Reshaping a minibinder against a DUF6881 domain

A tryptophan on one strand of the DUF6881 domain-containing protein from Hirschia sits at the site addressed here, along with acidic loops and a hydrophobic helix. Every structure and binding outcome below was computed, and nothing was measured.

Target: MSAKYLRVMWHDTLPDEPMELYYEIQPTKCVTRMIEIFDDGIPYADSLEIALRRYPPPANKSCLCDGIFPSSDAYDILFQTSDFSYNEISKSQFDKLFMRANIKN

Starting minibinder, 79 residues: MKLFTEEEMRERRRERRENGISFGFNFDQLVSALKILREKVGEKNKEELDKKEKILIRQAMYDDDEEGLEEKAEEILKL

The predicted pose of the binder on its target:
């Protein structure tokens, strides 16, 4: 099984809210990489490796988001409200954007 | 559980942006809380539902440690 890559658009955002969120979702539903794009158009990237450097031991972070990512049968509840829309993207599309992004500290 | 105020949410937005903190969802809680709103408001009351869902989503987006989104949904229903 391979990771899934999701692009989520957050509509009608306020200043300093991300307008686009990208998730790398493992078969376990763990998010291991993500990208956020704000109104300045600059992508900001995070990964589990980067996050672990921010939280030294004994902190143990196995996912970027709290809890696990929902299964697709919950997507209608979460991502097809008037506030969100989503589409699946390829690993290549995700990697291209991730490589250009500013790394979160 | 009380709702974050506008001032609290503005401060959280600023801090997250300035410190490079990812906007995380507590997805399980948010799904449960959205179901409460949809059940109680009803799908036919779209204007009310849209307004209350927007409030709830922001409460969830700024919440680092969340338990209590269902309680926040109940508070939002009182508005």
């Amino acid at each position: 099984m391979s990771a899934k890559y999701l692009r989520v658009m957050w509509h009608d955002t306020l200043p300093d809210e991300p307008m686009e969120l990208y998730y790398e979702i493992q078969p376990t539903k763990c998010v291991t990489r993500m990208i956020e794009i704000f109104d300045d158009g600059i992508p900001y990237a995070d990964s589990l490796e980067i996050a672990l450097r921010r939280y030294p031991p004994p902190a143990n972070k196995s996912c970027l988001c709290d809890g696990i990512f929902p299964s697709s049968d919950a997507y209608d509840i979460l991502f097809q409200t008037s506030d969100f829309s989503y589409n699946e993207i390829s690993k290549s599309q995700f990697d291209k954007l991730f490589m250009r992004a500013n790394i979160k500290n | 559980m009380k709702l974050f105020t506008e001032e609290e949410m503005r401060e959280r937005r600023r801090e997250r942006r300035e410190n490079g903190i990812s906007f995380g969802f507590n997805f399980d809680q948010l799904v449960s809380a959205l179901k409460i709103l949809r059940e109680k408001v009803g799908e036919k009351n779209k204007e009310e539902l849209d307004k209350k869902e927007k409030i709830l989503i922001r409460q969830a987006m700024y919440d680092d440690d969340e338990e209590g989104l269902e309680e926040k949904a109940e508070e939002i229903l009182k508005l």

The binder's first helix met the target's acidic loops, its second lay against target Ile77 and Leu78, and its third covered that tryptophan, Trp10. Each variant carried two binder swaps and was compared with the parent, the best design so far.

With aspartate in place of loop residue Gly24 and tyrosine in place of second-helix Phe27, the predicted interface became neither stronger nor weaker, so the parent stayed. The tyrosine kept the ring's contacts with target Phe69, Pro70 and Leu78, while the aspartate only grazed the target.

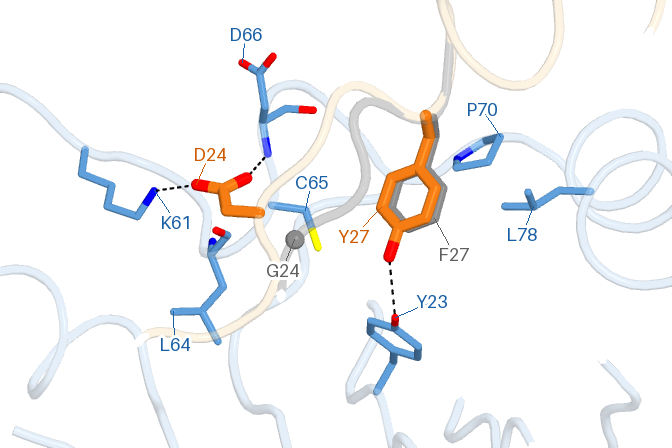
Aspartate for Gly24 and tyrosine for Phe27 near target Asp66, Pro70 and Leu78, with old side chains gray, new ones orange and target residues blue. Dashes in these pictures mark polar contacts in a single prediction; the text follows the consensus of the predictions, so the two can differ.

Relative to the parent, methionine in place of first-helix Arg17 with aspartate in place of loop residue Gly20 was predicted to bind about equally. Salt bridges to target Asp16 and Asp40 vanished, but Asp20 made a backbone hydrogen bond with target Arg54, and binder Arg13 paired with Asp16, perhaps compensating.

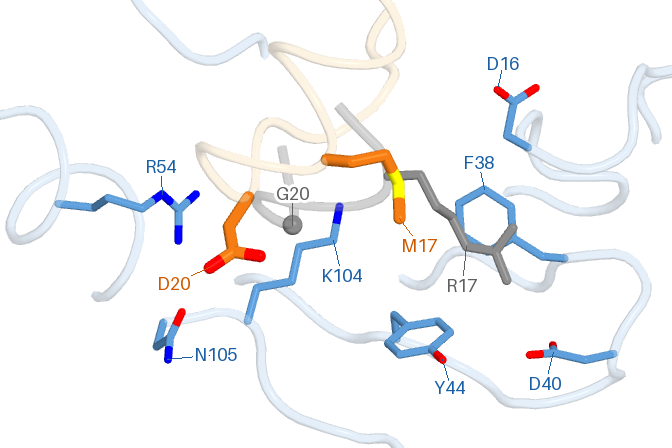
Aspartate for Gly20 and methionine for Arg17, with target Asp16, Asp40 and Arg54.

Tyrosine in place of Phe27, now with tyrosine in place of third-helix Gln59, left predicted affinity higher, and this variant became the parent. The contacts did not explain why: position 27 kept the same neighbors, and neither residue at 59 steadily touched the target.

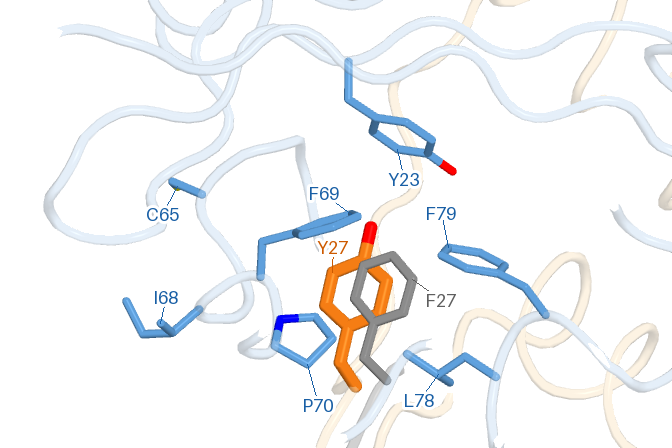
Tyrosine for Phe27, with target Phe69, Pro70 and Leu78.

For phenylalanine in place of first-helix Arg13 and methionine in place of third-helix Glu53, the computed verdict was strongly destabilizing for binding. The ring reached target Pro18 and Phe38 but could not supply arginine's hydrogen bond to the backbone of target Pro15. Met53 added contact with target Ile77, and the binder shifted position.

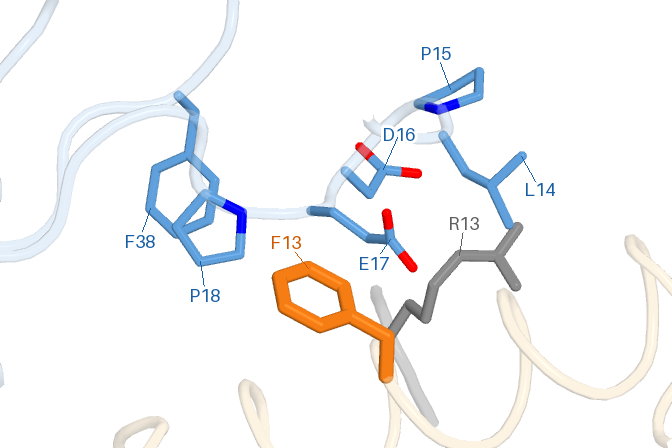
Phenylalanine for Arg13, with target Pro15, Pro18 and Phe38.

With tyrosine in place of both first-helix Glu18 and third-helix Arg58, modelled affinity came out far behind. No reliable bound arrangement emerged. Glu18 had made no steady contact, whereas Arg58 had lain against target Trp10 and Leu14, bonded to the Asp12 backbone and paired with Glu17, making it the likelier loss.

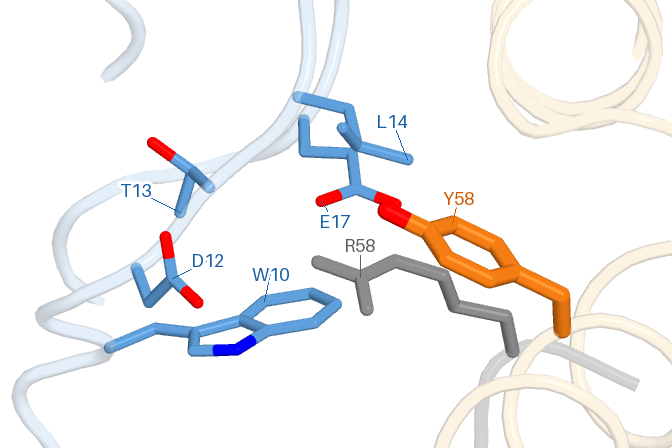
Tyrosine for Arg58, laid onto the parent's pose beside target Trp10, Asp12 and Glu17.

Under histidine in place of first-helix Arg16 and tyrosine in place of third-helix Met61, the predicted interface stayed about as strong. A salt bridge to target Glu36 gave way to hydrogen bonds from both new residues, and Tyr61 kept methionine's contacts with target Trp10 and Pro18.

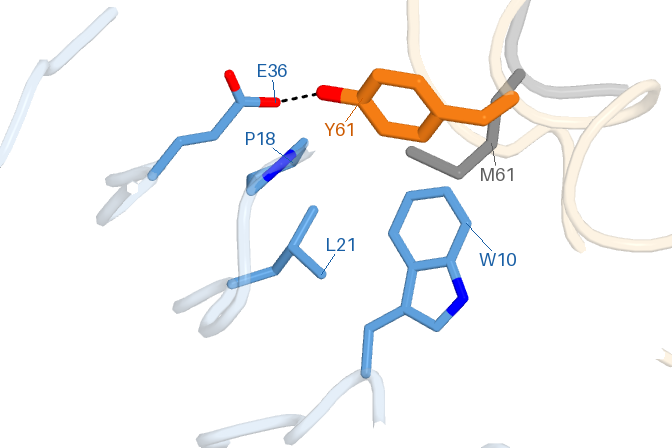
Tyrosine for Met61, with target Trp10, Pro18 and Glu36.

Tyrosine in place of Arg13 with threonine in place of second-helix Arg38 was expected to bind far worse than the parent. Tyr13 bonded to the backbone of target Asp16 instead of Pro15. Threonine, presumably too short, lost arginine's hydrogen bond to the backbone of target Ile77.

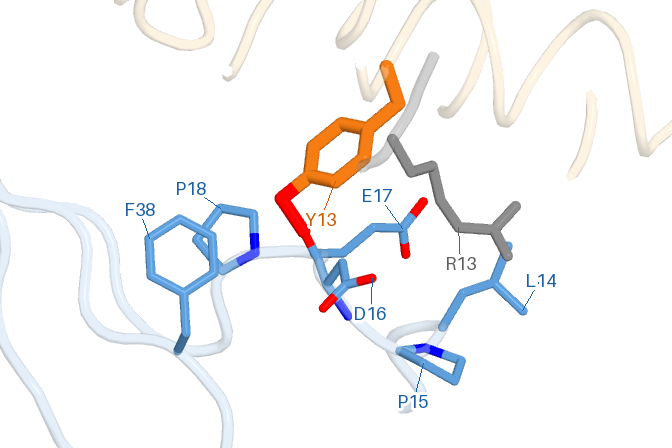
Tyrosine for Arg13, with target Pro15, Asp16 and Glu17.

Leucine in place of Arg13 and alanine in place of second-helix Leu30 appeared to leave predicted affinity lower. Leu13 lay against target Asp16 and Glu17 with no polar group to offer them, and the small alanine hardly reached target Leu78, which Leu30 had covered.

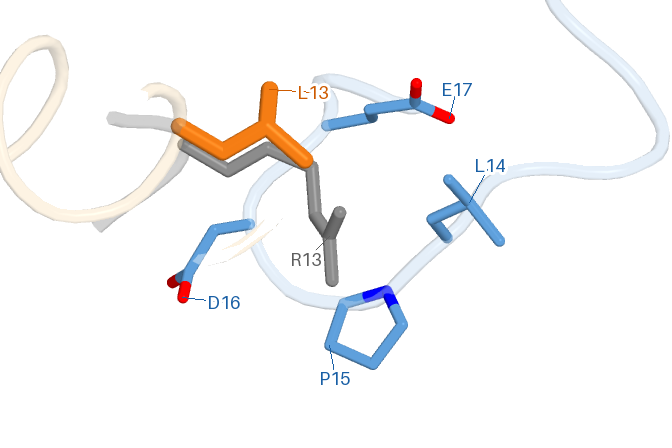
Leucine for Arg13, with target Leu14, Asp16 and Glu17.

Glutamine in place of Arg13 with lysine in place of Arg17 was computed to destabilize binding. Gln13 hydrogen-bonded to target Glu17 rather than the Pro15 backbone. Lys17 kept the salt bridge to target Asp16 but lost those to Asp39 and Asp40, suggesting that arginine's broad, forked tip spans this acidic cluster better.

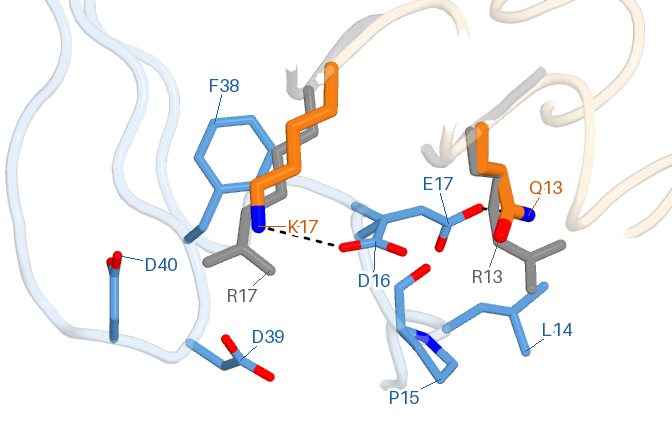
Glutamine for Arg13 and lysine for Arg17, with target Asp16, Glu17, Asp39 and Asp40.

With serine in place of loop residue Phe25 and tryptophan in place of Arg58, predicted affinity came out far behind. Again the binder found no dependable placement. Phe25 had no steady target contact in the parent, so suspicion returned to position 58, where a ring cannot pair charges with target Glu17.

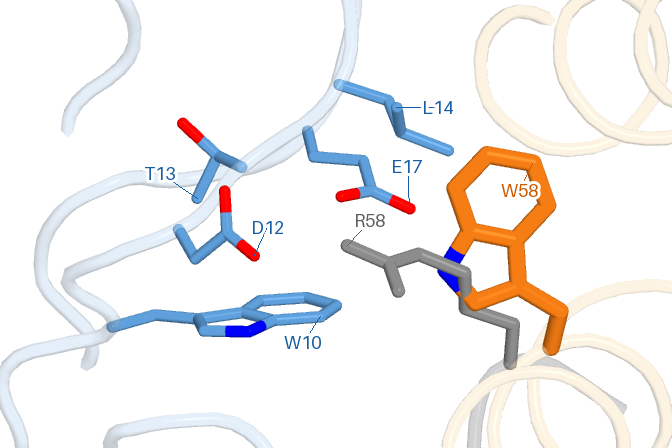
Tryptophan for Arg58, laid onto the parent's pose beside target Trp10, Leu14 and Glu17.

Under aspartate in place of Glu18 and glutamine in place of third-helix Lys54, the modelled interface became weaker. Position 18 still had no steady partner. Neutral glutamine touched target Asp83 but gave up lysine's salt bridges to it and to Asp12, the likely cost.

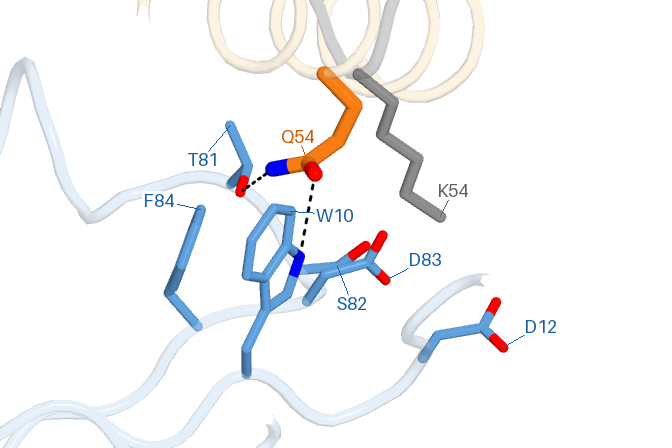
Glutamine for Lys54, with target Asp12 and Asp83.

Lysine in place of Arg16 with alanine in place of second-helix Val31 was predicted to bind better, and became the new parent. The salt bridge to target Glu36 disappeared, while binder Phe23 gained contact with that residue. Ala31 touched target Ala74 and Ile77 instead of Ile77 and Leu78. A smaller side chain may have seated the helix more comfortably, though neither swap was tested alone.

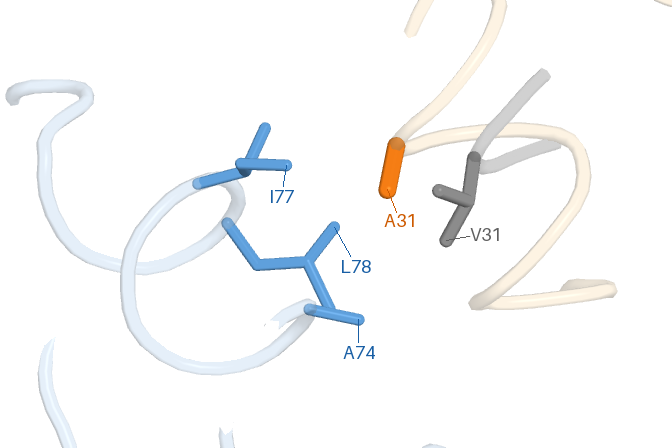
Alanine for Val31, with target Ala74, Ile77 and Leu78.

Asparagine in place of loop residue Phe23 and phenylalanine in place of Ala31 left computed affinity far lower. Asn23 hydrogen-bonded to target Glu36 but lost the ring's packing against Glu36 and Phe38. Phe31 touched more of the target, yet binder Leu30 came off target Leu78, possibly wedged away by the added bulk.

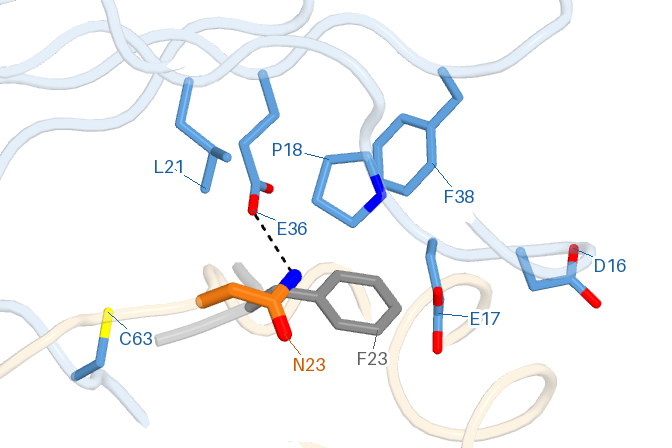
Asparagine for Phe23, with target Pro18, Glu36 and Phe38.

For asparagine in place of loop residue Ser22 and phenylalanine in place of Tyr27, the predicted verdict was neutral. Asparagine preserved serine's hydrogen bonds to target Asp46 and Lys104, and the ring at 27 kept its neighbors, so its hydroxyl seemed dispensable here.

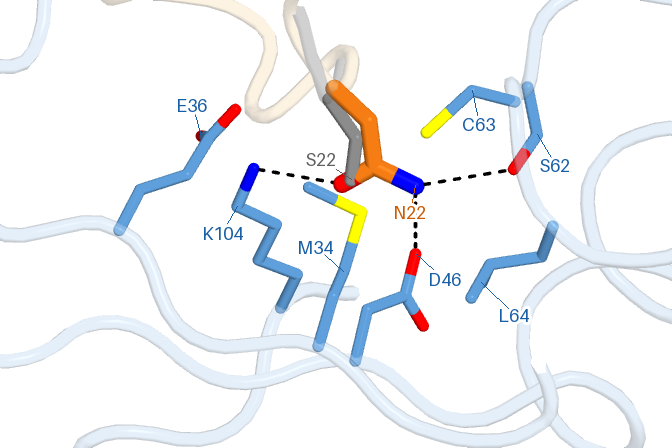
Asparagine for Ser22, with target Met34, Asp46 and Lys104.

With serine in place of first-helix Arg14 and glycine in place of loop residue Asp63, modelled affinity came out ahead, and both swaps were carried forward. Serine hydrogen-bonded to target Asp16, which arginine had merely leaned on, and binder Tyr27 gained target Tyr23 and Phe79. Position 63 made no steady contact, though removing an acid might help against this acidic site.

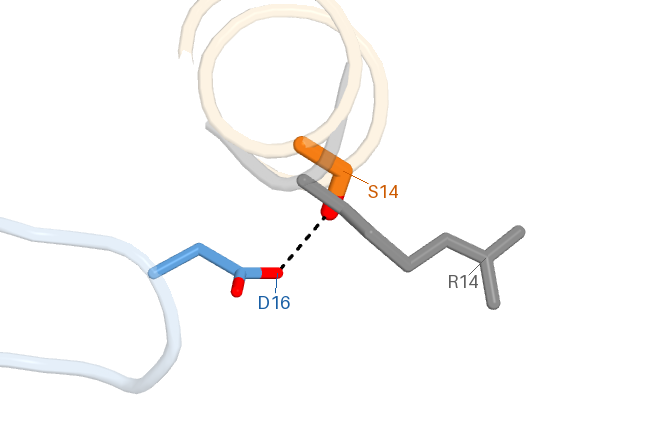
Serine for Arg14, with target Asp16.

Under threonine in place of loop residue Ile21 and tyrosine in place of Met61, the predicted interface became far weaker. Thr21 bonded to target Arg54 and Tyr55, which isoleucine had at most brushed, and Tyr61 again bonded to target Glu36. However, the binder moved, losing the link from Ser14 to target Asp16. Since Tyr61 had been tolerated earlier, the threonine or the combination may have been responsible.

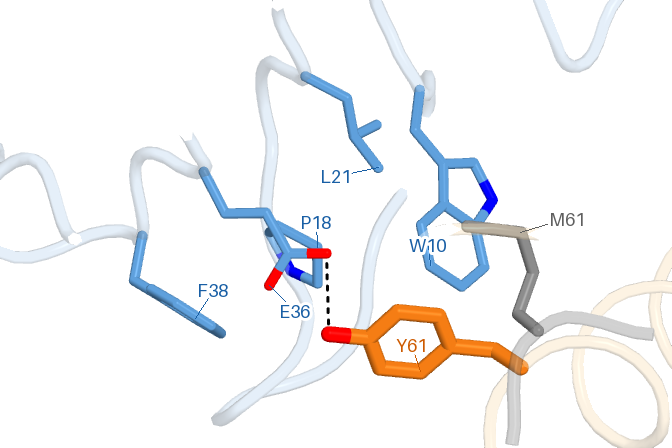
Tyrosine for Met61, with target Trp10, Leu21 and Glu36.

Relative to the parent, histidine in place of Arg17 with arginine in place of third-helix Ile57 was expected to bind far worse. Histidine lost the salt bridges to target Asp16, Asp39 and Asp40. Arg57 bonded to the backbone of target Leu78 but left Trp10. An earlier variant had broken even without Arg17, so putting a charge in isoleucine's hydrophobic seat may have mattered too.

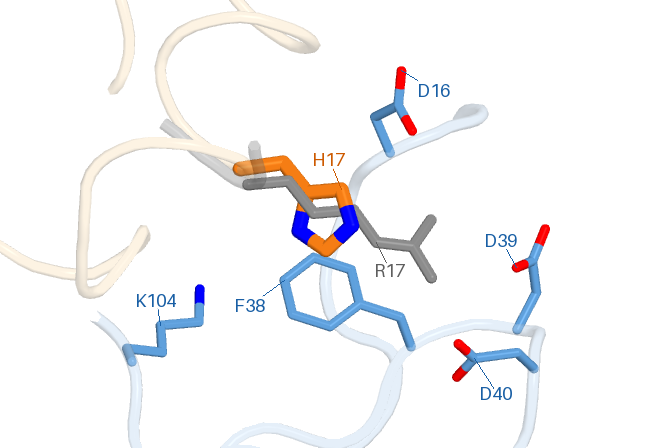
Histidine for Arg17, with target Asp16, Phe38, Asp39 and Asp40.

Aspartate in place of Ser22 and phenylalanine in place of Leu30 seemed to leave predicted affinity lower. The binder shifted, and Asp22 lost serine's bonds to target Asp46 and Lys104, ending up near the like charge of target Asp66. Phe30 kept target Leu78 and added Ile77.

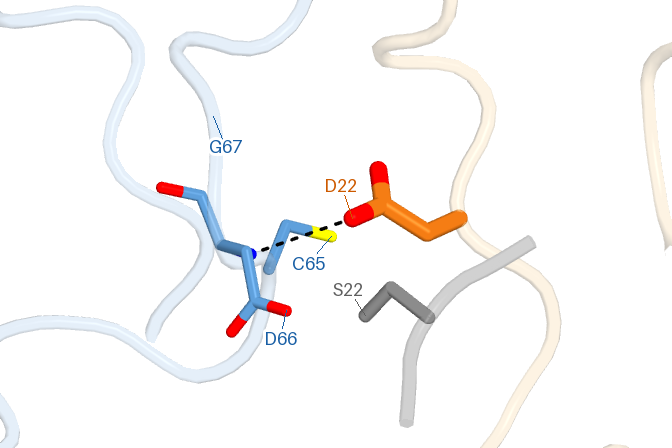
Aspartate for Ser22 near target Cys65 and Asp66, with the old binder laid onto the new pose.

Aspartate in place of Phe23 with alanine in place of Arg38 was computed to be strongly destabilizing for binding. Asp23 paired with target Lys61, abandoning Pro18, Glu36 and Phe38, while alanine could not hydrogen-bond to the backbone of target Ile77.

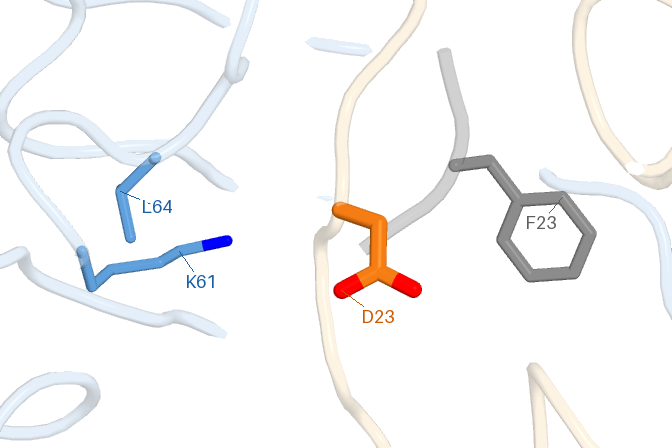
Aspartate for Phe23 near target Lys61 and Leu64, with the old binder laid onto the new pose.

The best design overall therefore carried Ser14, Lys16, Tyr27, Ala31, Tyr59 and Gly63. It was predicted to bind far better than the start, with a confidently modelled interface.

Final minibinder: MKLFTEEEMRERRSEKRENGISFGFNYDQLASALKILREKVGEKNKEELDKKEKILIRYAMYGDDEEGLEEKAEEILKL

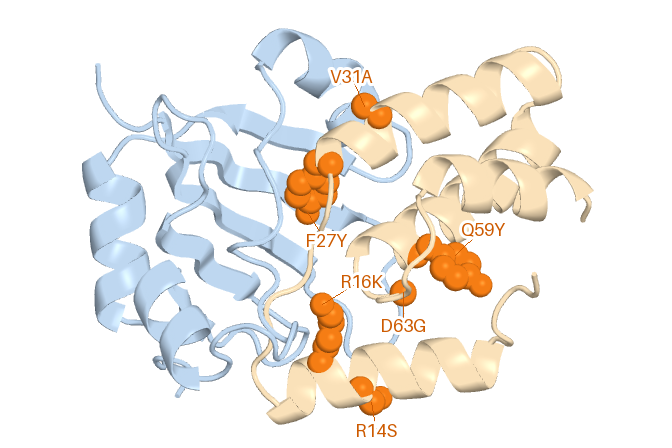
The final complex, with the target pale blue, the binder pale orange and side chains that differ from the start as orange spheres.

Although paired swaps left individual credit uncertain, the predictions favored positive side chains facing the target's acidic loops: binder Arg13 along Leu14 to Glu17, Arg58 between Trp10 and Glu17, Lys54 at Asp83 and, less decisively, Arg17 among Asp16, Asp39 and Asp40. They also favored Arg38 reaching the backbone of target Ile77, with neutral hydrogen-bonding residues at binder positions 14 and 22.

For packing, the predictions favored binder Phe23 over target Pro18 and Phe38, an aromatic ring at 27 against target Phe69 and Pro70, Leu30 and a small residue at 31 against target Leu78, and Ile57 and Met61 over target Trp10. The things to avoid were rings at binder positions 13 and 58, short side chains at 38, bulk at 31, an acid at 22, polar residues at 23 and a charge at 57.